# Mutating a nanobody against a nuclear transport factor 2 family protein

The target was a nuclear transport factor 2 family protein from Sphingobacteriaceae. Its site combined helices, strands and loops, with aromatic and aliphatic side chains lying among charged ones.

Target sequence: MSTLNEQQAAEQLLSGYAEVLNAANTALIPSFYTHDGAFMPDGFKTLTKKDLDNAGGKYLKNTGFKIKYAIISVTITPEYTFIDATAQTTAVSVGKKEEANLSSRDFFVLRKEGSDWKIFRYLFNRTQN

Starting binder, a 126-residue nanobody: QVQLVETGGGLVQPGGSLRLSCTASGFTFSKRYMRWVRQAPGKGLEWLSGISGSGGSTTYADSVKGRFTISRDNAKNTLYLQMNSLQPDDTAVYFCAAPRGDDDDIFLVIFGEYYWGQGTQVTVSS

Folding the sequences together gives this model.
């Protein structure tokens, strides 16, 4: 596979991940992760793929949650792909009926399982609190 | 109406201890993930510790792990932070916080808005 095709596959994984979150289809989230993958959100414990199996979609659905990633760079190696990104999230605050906007720096480490790139590590930190 | 009220702050010498309390009302406390955060002078908010509604799962920031212990008494609707081996860098206003929803909604905990208390001042000074 050429470097361009690998870059496109990594970018498609990230856009697919955003689509799953935006549709509140949380049952699909674990399928994006390697068997030993982990999600490290700002201000919370590290979540394994197994922890994500139990995640509900109530917040994502009830607030109309949307996330949009902007990729800064993709670095491809034979074993790992690294994605530097930012994210913007919007959601309607429950009880306030106001839209909330949050920004973050997001970092993904991908590793192949079979022919598929999957998330080995994903972390973000908020850039404005 | 949700209300969170922190107490137990004060002046303490380096190496000393304090126990903070947070009383909560206006939601089902025993089903609510809770956290402690602090704000040092001129700095942003720093997450310190979180605890599940049952109390069975606790997490700590590296900066306080081993020195601070989060706990809760669901019969009293009260969250606690035991702070030991206090250093001058621990000087801050300390807040308890709760997300709007039960702790089985991890995306609320990660992405959602939090209710905050008024805070209690902790000053560590020789």

All structures and binding effects here were model predictions, and experiments might show something different. Numbering is sequential along each chain and follows no antibody scheme. Every mutation was in the binder, and each mutant was made from and compared with the parent, the best design up to that point.

## CDR3 and the surface around target Y59

The CDR3 mutant F107S/L108F was predicted to lower affinity sharply. In the parent, F107 lay against target L21, T26, I29, A55 and L60, and L108 against target Y59. The mutant could not be placed reliably on the target. Small, polar serine probably left the hydrophobic patch unfilled, although the bulkier F108 may also have contributed.

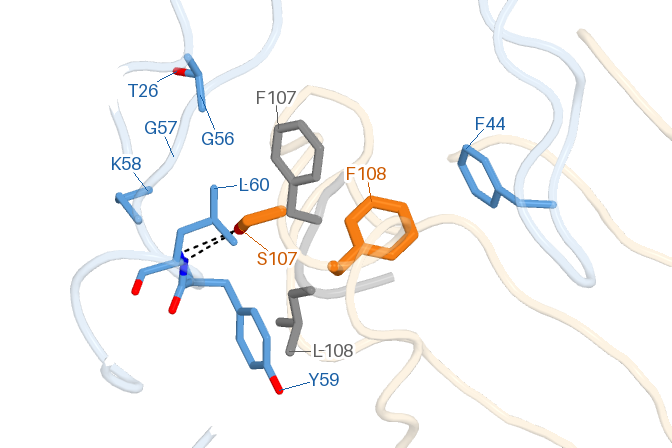
F107S and L108F near target T26, F44, Y59 and L60, with old side chains gray, new ones orange and target residues blue. The close-ups each come from a single predicted structure, whose polar contacts are dashed; the text follows the consensus of the predictions, so the two can differ.

R35H/F111L seemed, in the model, to bind less strongly than the parent. R35 in CDR1 had hydrogen-bonded to the backbone of target G43, while F111 in CDR3 sat among target Y59, F65 and F124. No dependable binding geometry emerged. Histidine has less reach than arginine and leucine lacks an aromatic face, so either could explain the loss.

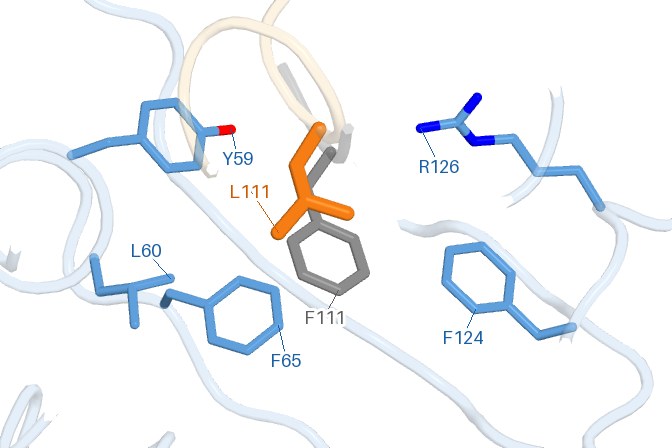
F111L beside target Y59, F65 and F124.

The likely effect of I110S/F111V/G112Y was much weaker predicted binding. I110 had touched target F39, P41 and F124, with its backbone hydrogen-bonded to target R126. This mutant shrank both I110 and F111 while putting a ring where glycine had been. Its placement was uncertain, and lost packing could not be distinguished from crowding.

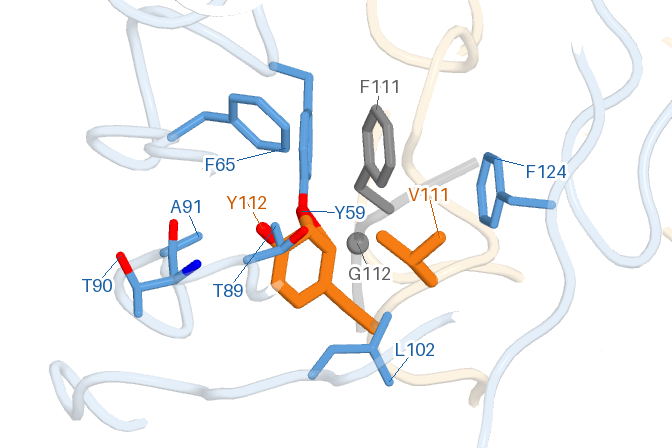
F111V and G112Y near target Y59, F65, T89 and F124.

For G112M alone, the computed effect on binding was strongly unfavorable. G112 had only grazed target Y59 and R126, yet the mutant had no convincing bound arrangement. The position may have lacked room for a side chain, or needed a backbone shape that glycine adopts most easily.

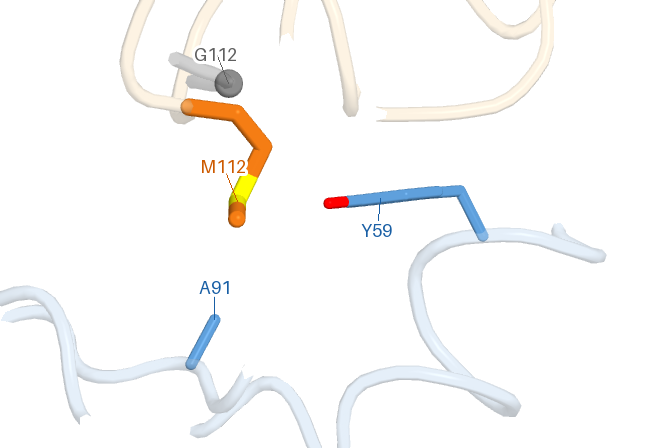
G112M beside target Y59 and A91.

D105G/L108F/E113Q, set against the parent, was a far weaker predicted binder. D105 had rested on target Y59 and hydrogen-bonded to its backbone, L108 had touched the same tyrosine, and E113 had hydrogen-bonded to target S93. The new contacts were unresolved. Removing the aspartate may have loosened CDR3, but that mutation was not isolated.

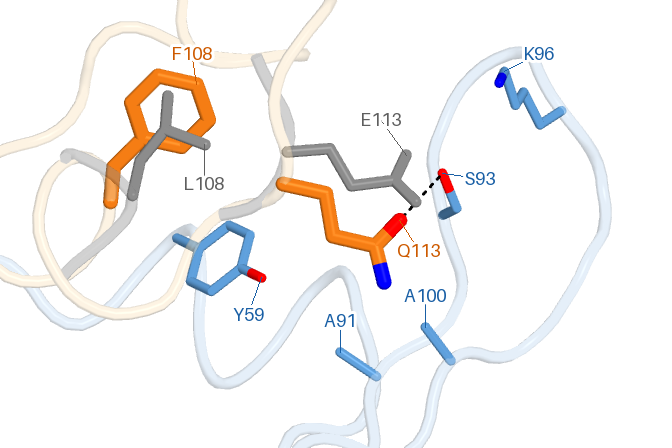
E113Q and L108F near target Y59, S93 and K96.

R100I/D105Y/F107S was modelled as strongly affinity-lowering. R100 in CDR3 had merely brushed target V94 and G95, whereas D105 and F107 had made substantial contacts around the target helices. Without a trustworthy mutant complex, loss of those contacts was only a plausible explanation, though it agreed with the earlier mutant containing F107S.

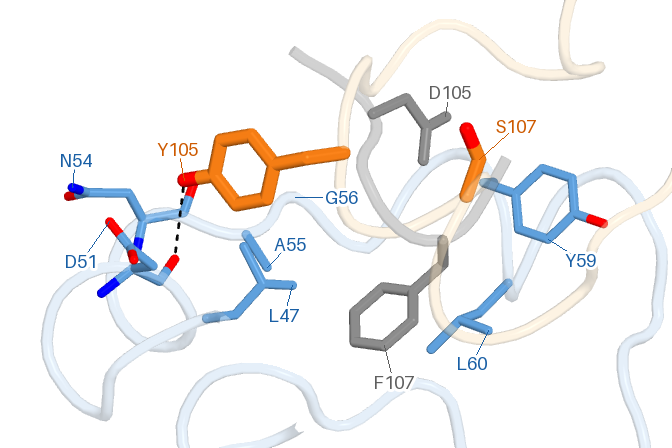
F107S and D105Y near target N54, A55, Y59 and L60.

## The target strands and the F44 loop

L108S/I110F appeared to bind less strongly than the parent in the prediction, and its position on the target remained unsettled. Serine offered little to replace the leucine against target Y59. A rigid phenylalanine ring may also have fitted poorly where isoleucine had met target F39, P41 and F124.

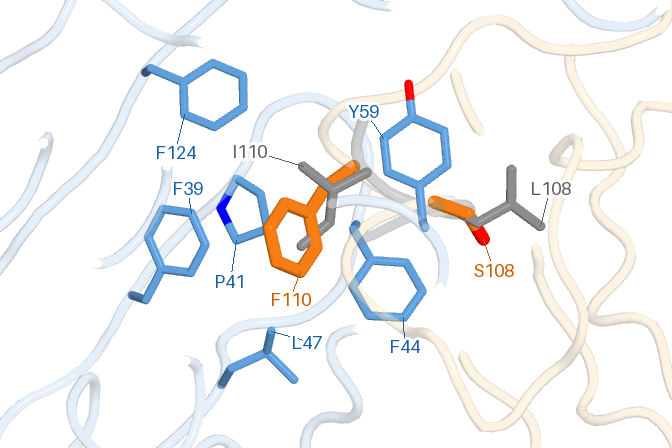
I110F and L108S among target F39, P41, Y59 and F124.

The expected effect of Y33R, in CDR1, was weaker binding. Y33 had leaned on target F44, and no reliable contacts could be assigned to the arginine. A flexible, charged side chain was presumably a poorer partner for that phenyl ring than another aromatic.

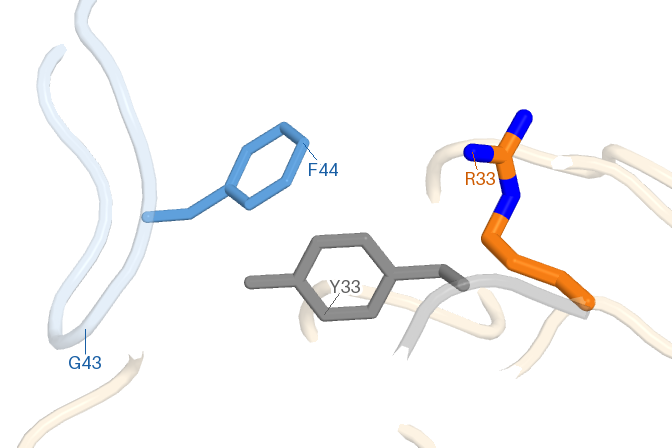
Y33R beside target G43 and F44.

For F107L/I110F/E113Y, the predicted effect on binding was very unfavorable. Leucine offered less surface to the target helices, phenylalanine added bulk toward the strands, and tyrosine replaced the carboxylate that had reached target S93. The complex was poorly defined, so the loss could not be traced to any one mutation.

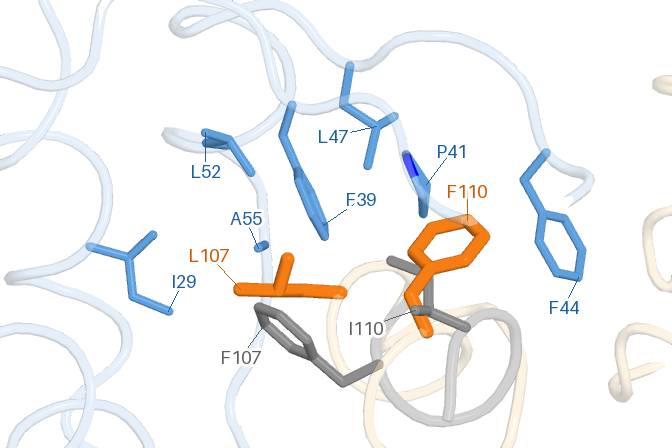
I110F and F107L near target I29, F39, P41 and A55.

## Between the target helices and strands

F107I/F111W, compared with the parent, was computed to be a much weaker binder. It removed the ring facing target L21 and L60 and enlarged the one facing target F65 and F124. No credible placement resulted. Underfilling the first space, overfilling the second, or both could have been responsible.

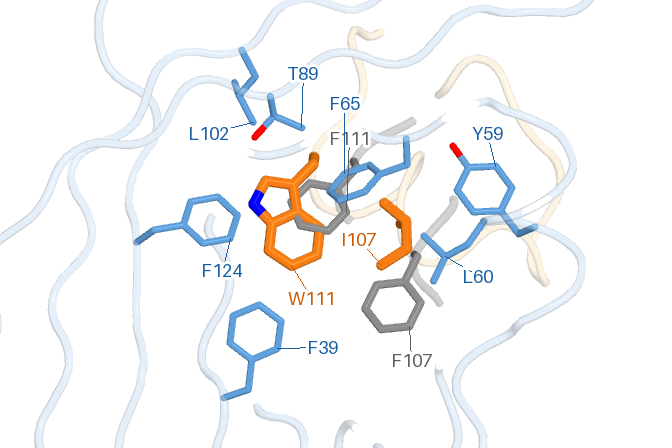
F111W and F107I among target Y59, L60, F65 and F124.

G112V was predicted to reduce affinity greatly, and its bound geometry was undetermined. The faint glycine contacts with target Y59 and R126 did not explain so large a loss. Since both flexible methionine and branched valine fared badly, tight space or loop conformation was the likelier cause.

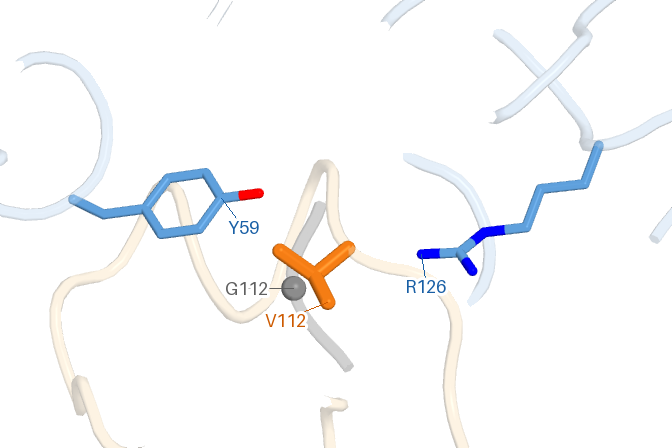
G112V beside target Y59 and R126.

I110L seemed to bind less strongly than the parent in the model. Leucine kept the contacts with target F39 and P41 and the backbone hydrogen bond to target R126, but touched target F44 instead of F124. Binder R35 and framework W47 lost their contacts with target G43, while binder E113 gained packing against target S93. Moving the side chain's branch point may have shifted how the nanobody sat.

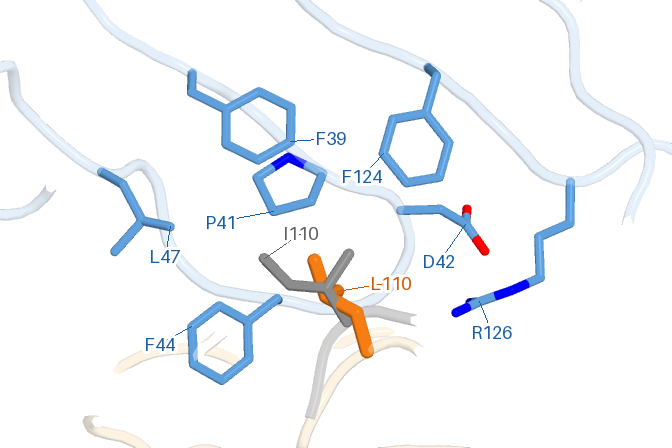
I110L among target F39, P41, F44 and F124.

The likely effect of F107W/V109I was stronger predicted binding. W107 retained the partners of phenylalanine, added target F39, L52 and Y59, and hydrogen-bonded to the backbone of target G56. I109 touched target F44, as valine had. Elsewhere, binder D105 gained a hydrogen bond to the target G57 backbone, and binder F111 reached target T89.

The larger indole ring, with its NH donor, plausibly suited a hydrophobic patch edged by exposed backbone, although neither mutation was tested alone. Both were carried forward in the new parent.

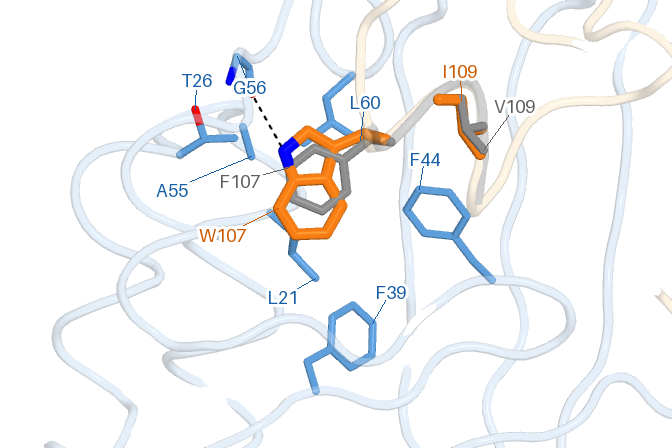
F107W and V109I near target L21, F39, F44, G56 and L60.

## The flanks of CDR3

For R100Q/I106Y/E113D, the computed effect on binding was favorable. In this parent, R100 lay near the like-charged target K96, whereas Q100 made no persistent contact. Y106 kept the isoleucine's contacts with target L47 and A55, extended to target F44 and K45, and formed a backbone-to-backbone hydrogen bond with A55. D113 still bonded to target S93 but no longer touched target A100.

Binder I110 also gained target F44, while D105 lost its bond to target G57 and W107 lost target T26. Reduced repulsion and broader packing may each have helped. This mutant became the parent.

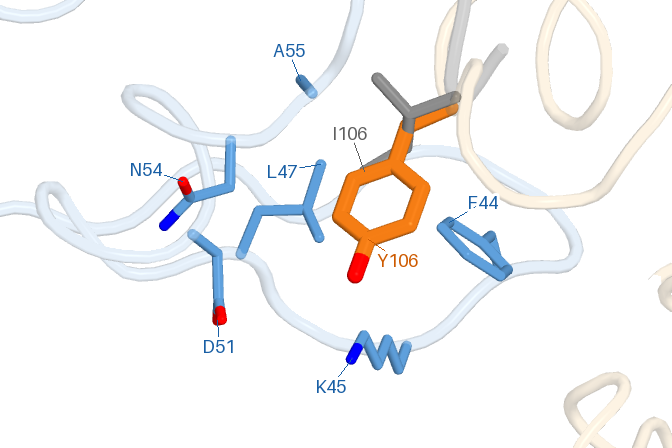
I106Y beside target F44, K45, L47 and A55.

Y114D, set against that parent, was a stronger predicted binder. Neither residue made lasting contact with the target, and neighboring binder D113 lost its hydrogen bond to target S93. The contacts therefore did not explain the gain. The mutation was carried forward.

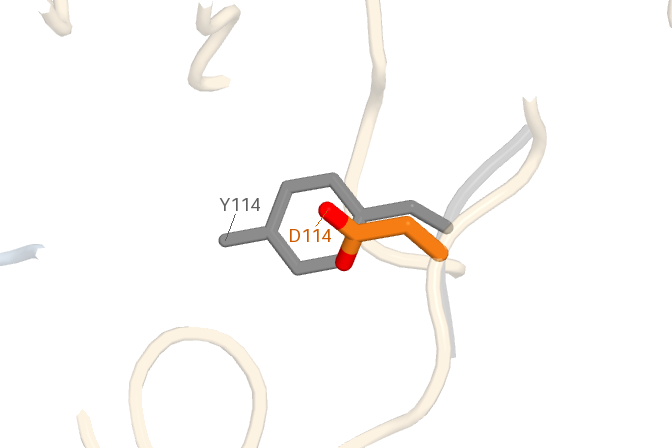
Y114D, with no target residue close enough to be drawn.

D105K was modelled as severely affinity-lowering. D105 had rested on target Y59 and hydrogen-bonded to the backbone of target K58 and Y59, whereas the mutant could not be positioned with confidence. A charged lysine side chain cannot accept hydrogen bonds as a carboxylate does, and target K58 may also have repelled it.

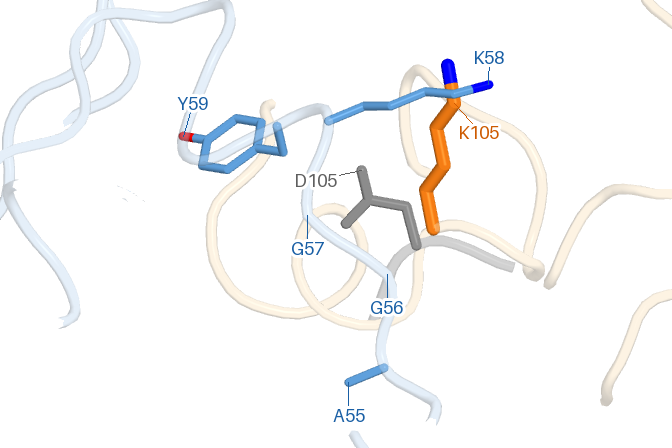
D105K laid onto the parent's pose, near target G56, G57, K58 and Y59.

D104Y/Y106W appeared in the prediction to bind less strongly than the parent. Position 104 only skimmed the target around A55 and G56, before and after. W106 kept the tyrosine's packing and backbone bond and added target D51, but lacked the hydrogen bond that Y106 made to target K45 in this parent.

Binder F111 gained target I67 but lost its backbone hydrogen bond to target Y59. Binder L45 reached target Q128, and binder R35 came near the like-charged target R126. Lost hydrogen bonds and repulsion may have outweighed the added packing, with neither mutation isolated.

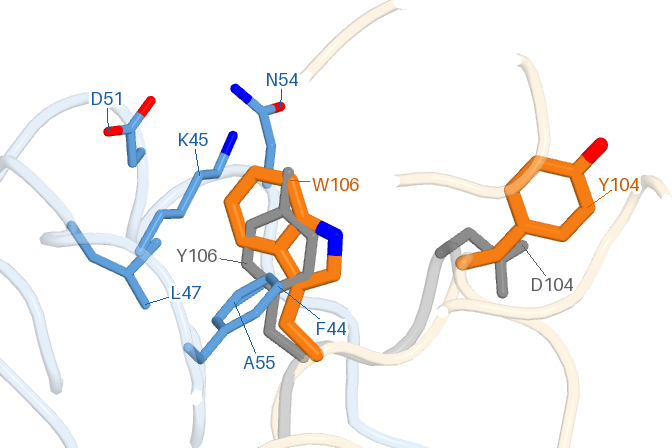
Y106W and D104Y near target F44, K45, D51 and A55.

## The whole interface

The best design carried R100Q, I106Y, F107W, V109I, E113D and Y114D. It was predicted to bind far better than the starting nanobody, with a confidently modelled interface.

Final sequence: QVQLVETGGGLVQPGGSLRLSCTASGFTFSKRYMRWVRQAPGKGLEWLSGISGSGGSTTYADSVKGRFTISRDNAKNTLYLQMNSLQPDDTAVYFCAAPQGDDDDYWLIIFGDDYWGQGTQVTVSS

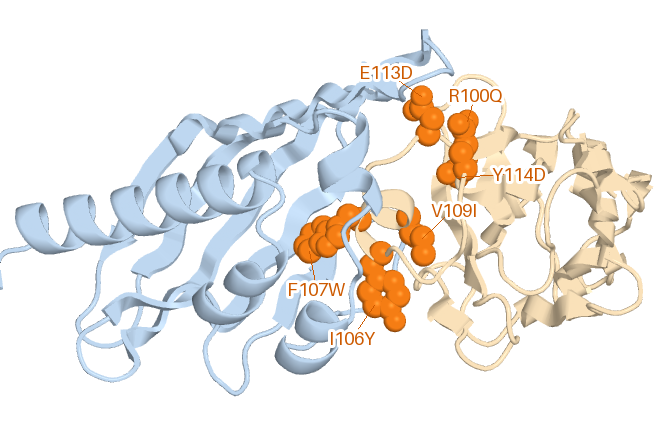
The final complex, with the target pale blue, the binder pale orange and side chains that differ from the start as orange spheres.

The predictions favored a hydrophobic CDR3 core of specific shape: tryptophan at 107 against the target helices, isoleucine at 110 on the strands, and phenylalanine at 111 among target Y59, F65 and F124. Aliphatic L108 and I109 covered target Y59 and F44. Around this core, they favored aspartate at 105 to accept backbone hydrogen bonds, tyrosine at 106 for both packing and hydrogen bonding, and an aromatic at 33. Binder R35, W47 and T59 supported the interface at target G43 and K45.

The favored design also had neutral glutamine at 100, never tested alone, and aspartate at 114, whose benefit was unexplained. The clearest things to avoid were bulk in place of G112, positive charge at 33 or 105, and even leucine at 110. Smaller residues at 107 or 111 also accompanied weaker predicted binding, though always alongside other mutations.